User: The target is cytochrome b562 from an unclassified Marinomonas.

Target sequence: MKRFFATCVCLISTTAFAQGSCEETNLYQYMEDLKTELKSFSFEVKKGDLAQAGTRIDLMKSLLSQSRDEEPFLFREKGLEGEELTLRQSQYQKGIDRLIGQFEKIESAIEKNDAAQVKALLSDVGKSRKKGHRAFNGDC

Starting nanobody, numbered sequentially: DVQLVESGGGLVQPGGSLRLSCAASESILSRDLMAWYRQGPGEQRELVAVIIGPDPTFYADSVKGRFTISRDNAKNMVYLLMSNLRPEDTAVYYCNRRSNQPWGQGTQVTVSS

Co-folded model of the target and the binder:
């Protein structure tokens, strides 16, 4: 009874027919904040300031963890429901978990002062973000 | 940009408590990330706690279980409740919306017998 009620809220809610824009979502804001941090991180790595870059890792992981619990706007825009929504949400969450794991590897490489590995792992983060934006972000 | 002003620091004995406040000059967005940082003497600034929306999302291992971040959007305030304070918690504490904004003056916390 109570769970069925909550499920209704999370899907349809209420069947509101038009819901804000992509830019009004929590996920959009978290990804913009992540992008800002990552730009600064990349600049600091390029300058060789791994210590300053390293101070950003936990903040970026927090943004990713919060993003993991959001539903991409694209899923609502496409009207995904039921098993298809569940599958696409799981694929999204696995993509987020991959990014978190990549930042954990970067954090370890910073602790070892291994600038070459930090740069290589940062390139992998870039590839993962591009793939995730294509798969889940649409035109947002 | 929103101006953030830290307050509530002071001298406290080990085991004591303090509540730090971060006052915003404008309305805080309900989804904004807010964070507390600290910098001890001769140390690099470290992230202490993060809140995103209503949810605390990070505590440094050294403070976990002793510090609590919270916010009151109606008052445009973010708080750090610090309990069971230790000498190693001595630092200037700063709040910030993102780590690359200008830093305020901070508020000094000194834990000493």

Model: All structures and binding outcomes here come from computation, not laboratory measurement.

User: The first trial mutates proline 56 to valine in the binder's CDR2, where the proline has no steady target contact. Would that be a step backward?

Model: Yes, predicted binding worsens sharply, and no reliable pose emerges. Proline restricts the backbone, so it may shape the loop for neighbors that do touch the target.

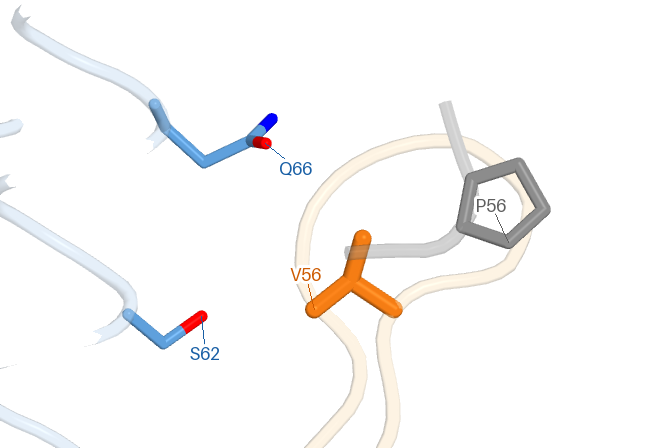
Proline 56 to valine near Ser62 and Gln66, with old side chains gray, new ones orange and target residues blue. Throughout, dashed lines are the polar contacts of just the one model drawn; some don't hold up in repeat predictions, and the text doesn't count them.

User: Next come arginine 31 to histidine and leucine 33 to glycine in CDR1, with valine 50 to isoleucine in CDR2. Arg31 hydrogen-bonds to the target's backbone at Glu24 and Thr25. Leu33 touches target Leu59 and Leu63, and Val50 touches Leu59. Does this variant hold on more tightly?

Model: Seemingly not; its predicted grip loosens greatly, leaving no dependable pose. Glycine probably gives up hydrophobic contact, though the three effects cannot be separated.

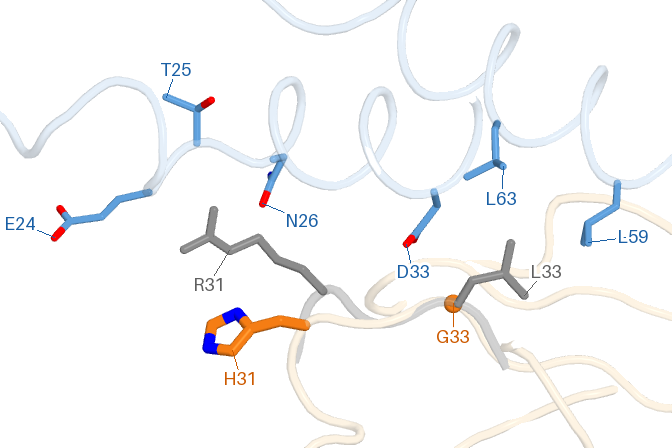
Arginine 31 to histidine and leucine 33 to glycine, near target Glu24, Thr25, Leu59 and Leu63.

User: The binder's Ile52, in CDR2, rests against target Tyr30, Ser62, Leu63 and Gln66. Is isoleucine 52 to valine a downgrade?

Model: No, essentially a lateral move in the predictions, so isoleucine stays. Valine keeps all those partners, while binder Val50 and Thr57 pick up Ser62. Either branched hydrophobic residue seems to fit.

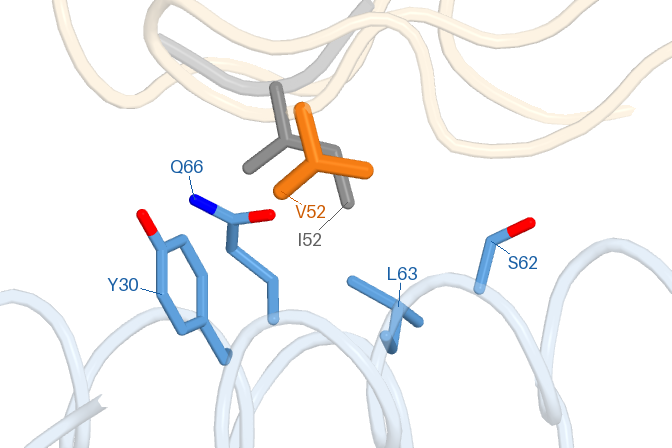
Isoleucine 52 to valine among target Tyr30, Ser62, Leu63 and Gln66.

User: Suppose we combine arginine 31 to threonine, leucine 33 to tryptophan and phenylalanine 58 to methionine. Besides the CDR1 contacts above, this involves CDR2's Phe58, which lies against target Asp58. What happens?

Model: Binding would probably weaken drastically, and the model finds no convincing pose. Threonine may be too short or tryptophan too bulky, but neither is tested alone.

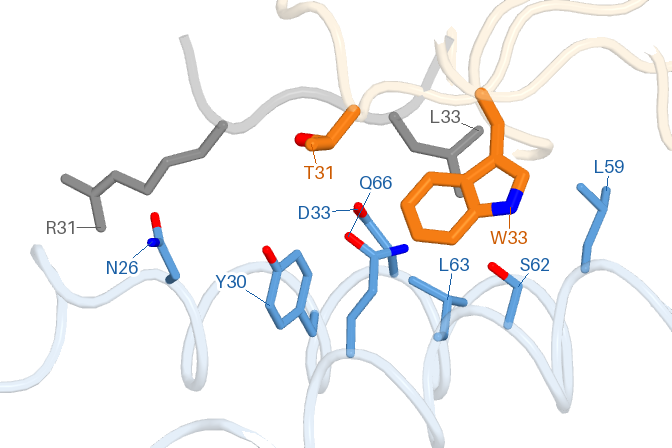
Leucine 33 to tryptophan and arginine 31 to threonine, near target Asn26, Tyr30, Leu59 and Leu63.

User: Take arginine 31 to glutamine, arginine 98 to glycine and asparagine 100 to lysine. In CDR3, Arg98 grazes target Asp33, Thr36 and Glu37, while Asn100 grazes Thr36, Glu37, Ser40 and Arg56. Is affinity expected to increase?

Model: Yes, an increase is expected, making this the best design so far. Gln31 has no steady contact, Gly98 brushes target Glu37 and Leu59, and Lys100 brushes Thr36. Binder Asp32 also nears the like-charged target Asp33. These contacts do not explain the gain.

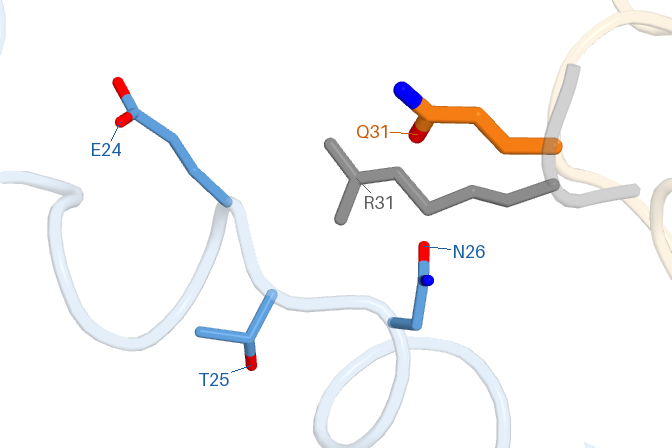
Arginine 31 to glutamine beside target Glu24, Thr25 and Asn26.

User: Would leucine 33 to histidine, at the contact with target Leu59 and Leu63, set that design back?

Model: Yes, predicted binding worsens greatly, with no trustworthy pose. A polar ring probably suits those greasy leucines poorly.

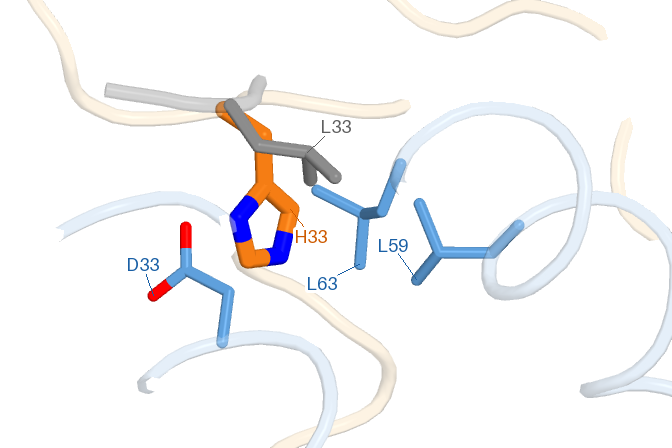
Leucine 33 to histidine beside target Asp33, Leu59 and Leu63.

User: Does phenylalanine 58 to leucine, opposite target Asp58, tighten the hold?

Model: Seemingly not; the modelled grip loosens. Leucine touches target Asp58 and Ser62, and binder Leu33 gains target Asp33. Despite these additions, the broad ring may cover this helix better.

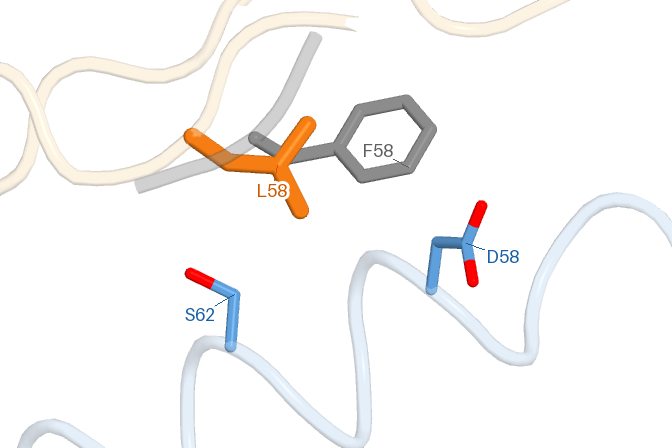
Phenylalanine 58 to leucine beside target Asp58 and Ser62.

User: Gly98 only skims target Glu37 and Leu59. Should glycine 98 to glutamate be considered a downgrade?

Model: Yes, a large predicted downgrade, without a credible pose. The new negative charge probably repels Glu37, and the loop may also miss glycine's flexibility.

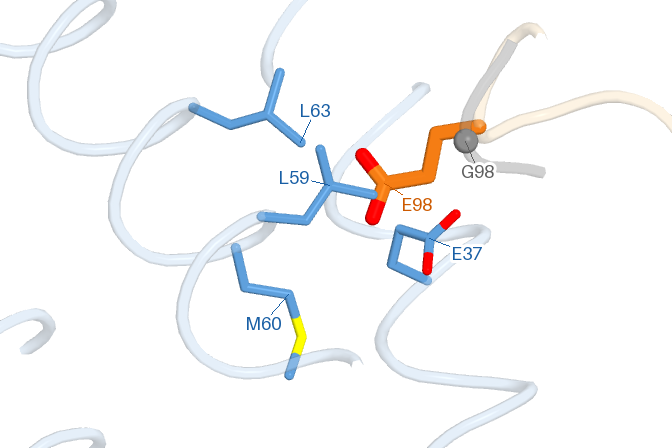
Glycine 98 to glutamate near target Glu37, Leu59, Met60 and Leu63.

User: Gln31 has no lasting target contact. Suppose glutamine 31 to arginine is introduced. What happens to binding?

Model: It would likely improve, and this becomes the best design so far. Arg31 lies against target Asn26 and Gln29, and binder Asp32 no longer sits close to target Asp33. Arginine's reach and charge plausibly suit this acidic region. With position 31 restored, the advantage over the start belongs to the two CDR3 mutations as a pair.

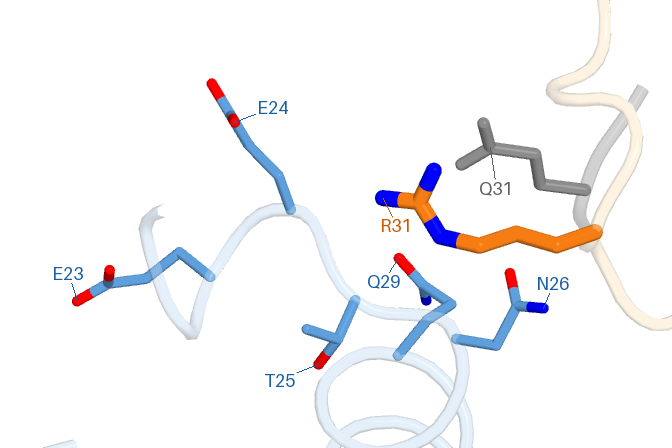
Glutamine 31 to arginine near target Glu24, Thr25, Asn26 and Gln29.

User: Now leucine 29 to asparagine, phenylalanine 58 to lysine and lysine 100 to asparagine. CDR1's Leu29 grazes target Gln29, Phe58 meets target Asp58, and Lys100 now forms a salt bridge with target Asp33. Should we expect higher affinity?

Model: No; a large decrease is expected. Positions 29 and 58 keep their partners. Asn100 touches target Thr36 and hydrogen-bonds to Glu37, Ser40 and Arg56, while binder Arg31 gains hydrogen bonds too. These apparently cannot offset losses that include the salt bridge and the aromatic ring.

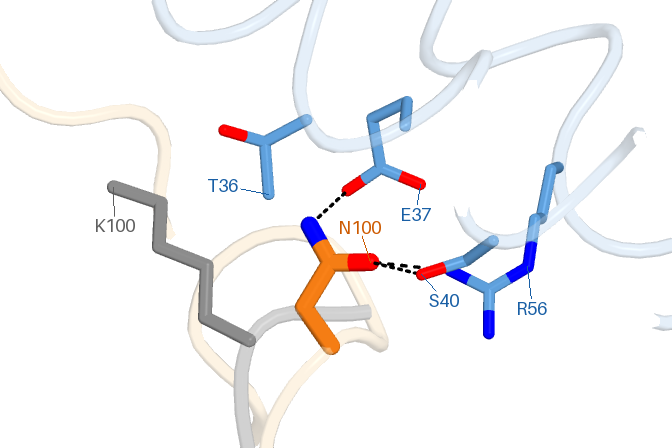
Lysine 100 to asparagine near target Thr36, Glu37, Ser40 and Arg56.

User: In CDR2, Val50 meets target Leu59, Ile52 sits in the patch around Tyr30 and Leu63, and Thr57 touches Gln66. Would valine 50 to histidine, isoleucine 52 to tyrosine and threonine 57 to histidine be a step backward?

Model: Yes, predicted binding falls steeply, and no pose is dependable. Three rings replacing compact side chains may overcrowd this surface.

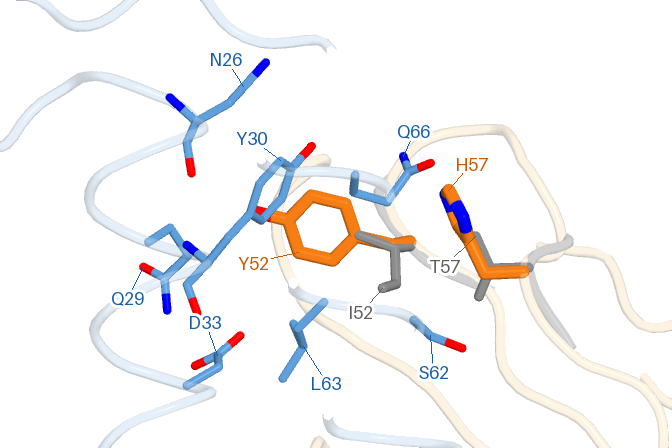
Isoleucine 52 to tyrosine and threonine 57 to histidine, near target Tyr30, Ser62, Leu63 and Gln66.

User: Leu29 and Arg31 lie by target Gln29, and Gly98 by Glu37. Do leucine 29 to tyrosine, arginine 31 to tyrosine and glycine 98 to arginine give a tighter hold?

Model: Seemingly not; the computed grip is far looser, with no reliable placement. Losing Arg31 may contribute, as may added bulk, although the starting design accommodates Arg98.

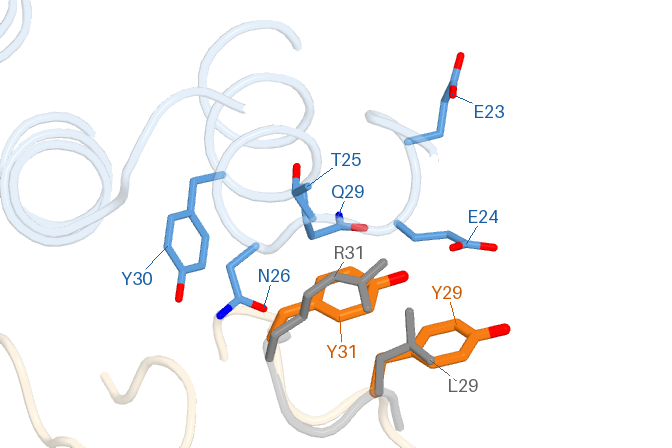
Arginine 31 to tyrosine and leucine 29 to tyrosine, near target Glu24, Asn26, Gln29 and Tyr30.

User: Leu33 still rests on target Leu59 and Leu63. Is leucine 33 to phenylalanine a downgrade from the best design so far?

Model: No, a predicted upgrade, and it is carried forward. Phe33 contacts target Asp33 and Leu59, giving up Leu63. Its large nonpolar ring probably fills the space better, even though binder Asp32 again approaches target Asp33.

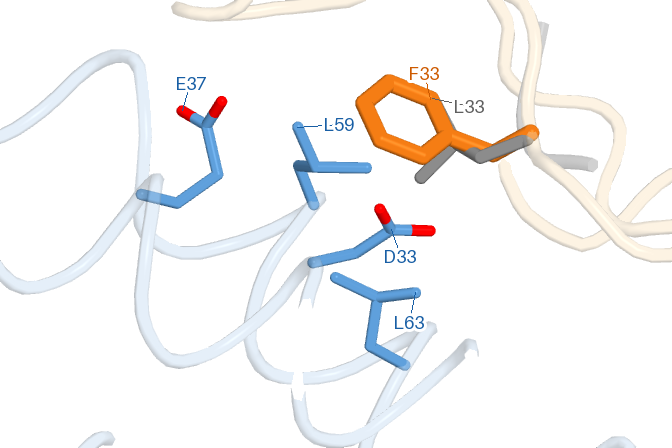
Leucine 33 to phenylalanine near target Asp33, Glu37, Leu59 and Leu63.

User: Suppose we introduce phenylalanine 33 to leucine, aspartate 55 to glutamate and threonine 57 to serine. Phe33 has those new contacts, while CDR2's Asp55 hydrogen-bonds to target Gln66 and Thr57 leans on it. What follows?

Model: Binding would probably weaken. Leu33 regains target Leu63, but Glu55 has no steady contact and Ser57 only brushes Ser62 and Gln66. Undoing the phenylalanine gain could account for this, and the looser hold on Gln66 may contribute.

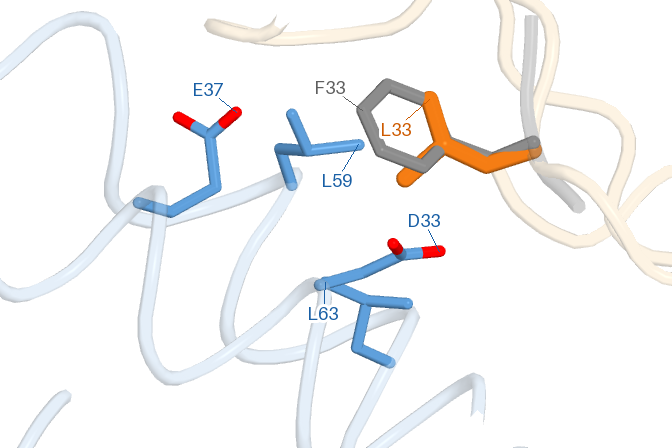
Phenylalanine 33 to leucine near target Asp33, Glu37, Leu59 and Leu63.

User: Arg31 now touches target Glu24, Asn26 and Gln29 and bonds to Thr25's backbone. Asp55 bonds to Gln66, and Gly98 skims Glu37. Are arginine 31 to glutamine, aspartate 55 to serine and glycine 98 to serine expected to raise affinity?

Model: No; a large drop is expected. Gln31 touches target Asn26 and bonds to Tyr30, but both serines make only glancing contact. Binder Ser99 loses its hydrogen bond to target Arg56, and Lys100 loses its salt bridge. Minor new contacts seemingly cannot replace these polar anchors.

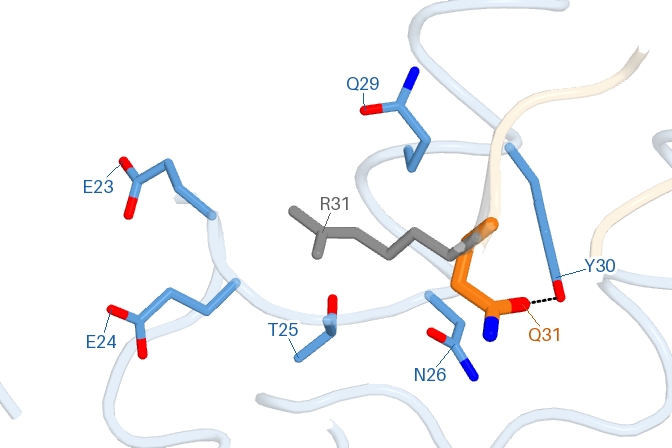
Arginine 31 to glutamine near target Glu24, Asn26, Gln29 and Tyr30.

User: Leu29 makes only faint contact with target Gln29. Would leucine 29 to phenylalanine be a step backward?

Model: Yes, predicted binding worsens. Phe29 has no steady target contact. So small a loss explains little; perhaps leucine supports CDR1's shape.

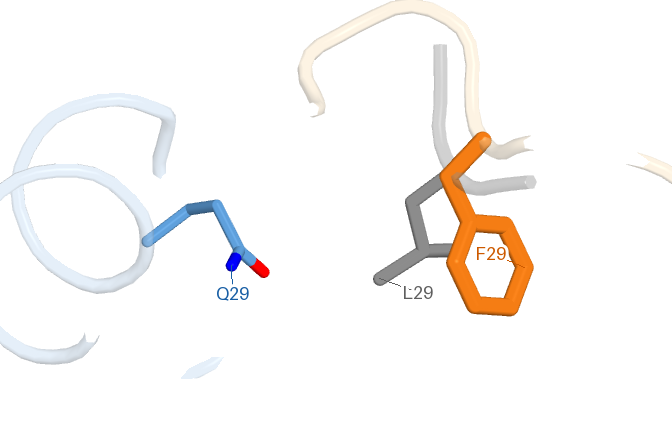
Leucine 29 to phenylalanine beside target Gln29.

User: Consider arginine 31 to histidine, aspartate 32 to lysine and threonine 57 to histidine. Arg31 spans the stretch around target Asn26, Asp32 touches Gln29 near the like-charged Asp33, and Thr57 meets Gln66. Does this variant grip more tightly?

Model: Seemingly not; its modelled grip is much weaker, with no convincing pose. Lysine could in principle relieve the repulsion, but either histidine might mask any benefit.

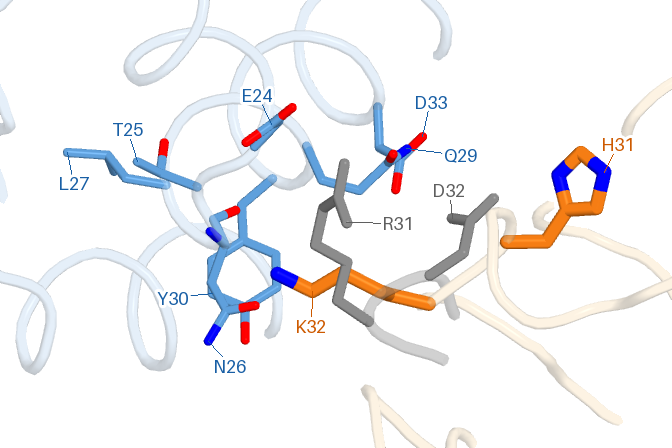
Arginine 31 to histidine and aspartate 32 to lysine, near target Glu24, Asn26, Gln29 and Asp33.

User: Phe33 lies against target Asp33 and Leu59. Should phenylalanine 33 to glycine count as a downgrade?

Model: Yes, a severe one in the predictions, leaving no reliable pose. Removing the side chain probably empties a key hydrophobic contact.

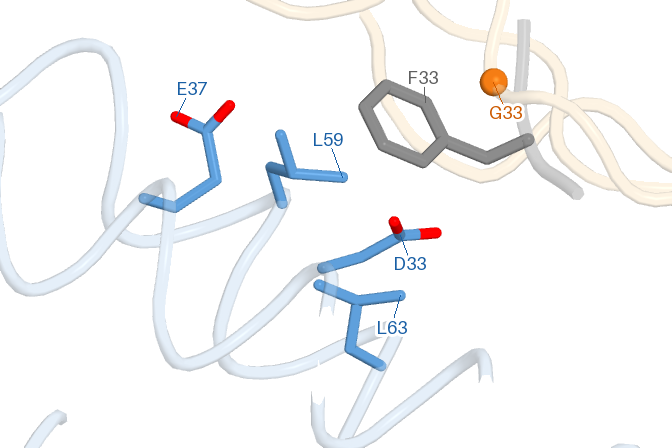
Phenylalanine 33 to glycine near target Asp33, Glu37, Leu59 and Leu63.

User: Which design comes out best overall, and what does this target want?

Model: The best carries leucine 33 to phenylalanine, arginine 98 to glycine and asparagine 100 to lysine. It is predicted to bind far better than the start, with a confidently modelled interface.

Final sequence: DVQLVESGGGLVQPGGSLRLSCAASESILSRDFMAWYRQGPGEQRELVAVIIGPDPTFYADSVKGRFTISRDNAKNMVYLLMSNLRPEDTAVYYCNRGSKQPWGQGTQVTVSS

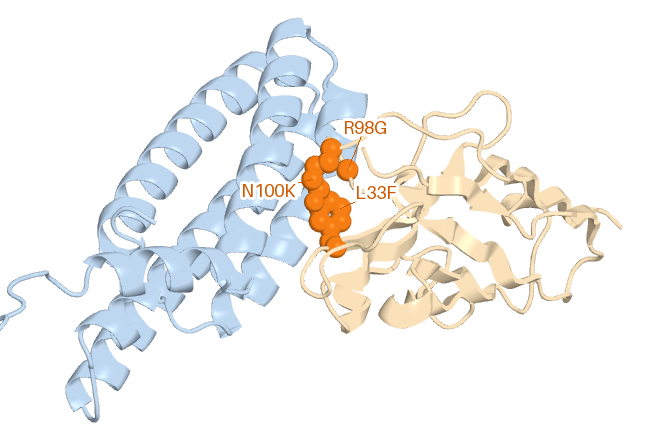
The final complex, with the target pale blue, the binder pale orange and side chains differing from the start as orange spheres.

The predictions favor nonpolar cover for the target's Leu59 and Leu63: phenylalanine at binder position 33, Leu47 in the framework, Val50, and isoleucine or valine at 52. Phe58 is preferred against target Asp58.

Around that core, they favor Arg31 reaching toward target Glu24 through Gln29, and Gly98 paired with Lys100, which bridges to target Asp33. Binder Ser99 hydrogen-bonds to target Glu37, Ser40 and Arg56, while Asp55 and Thr57 hold Gln66, though none of these three is tested alone. Pro56 and Leu29 appear worth keeping despite little direct contact.

They disfavor glycine or histidine at binder position 33, glutamate at 98 and, less certainly, several bulky rings in CDR2 at once.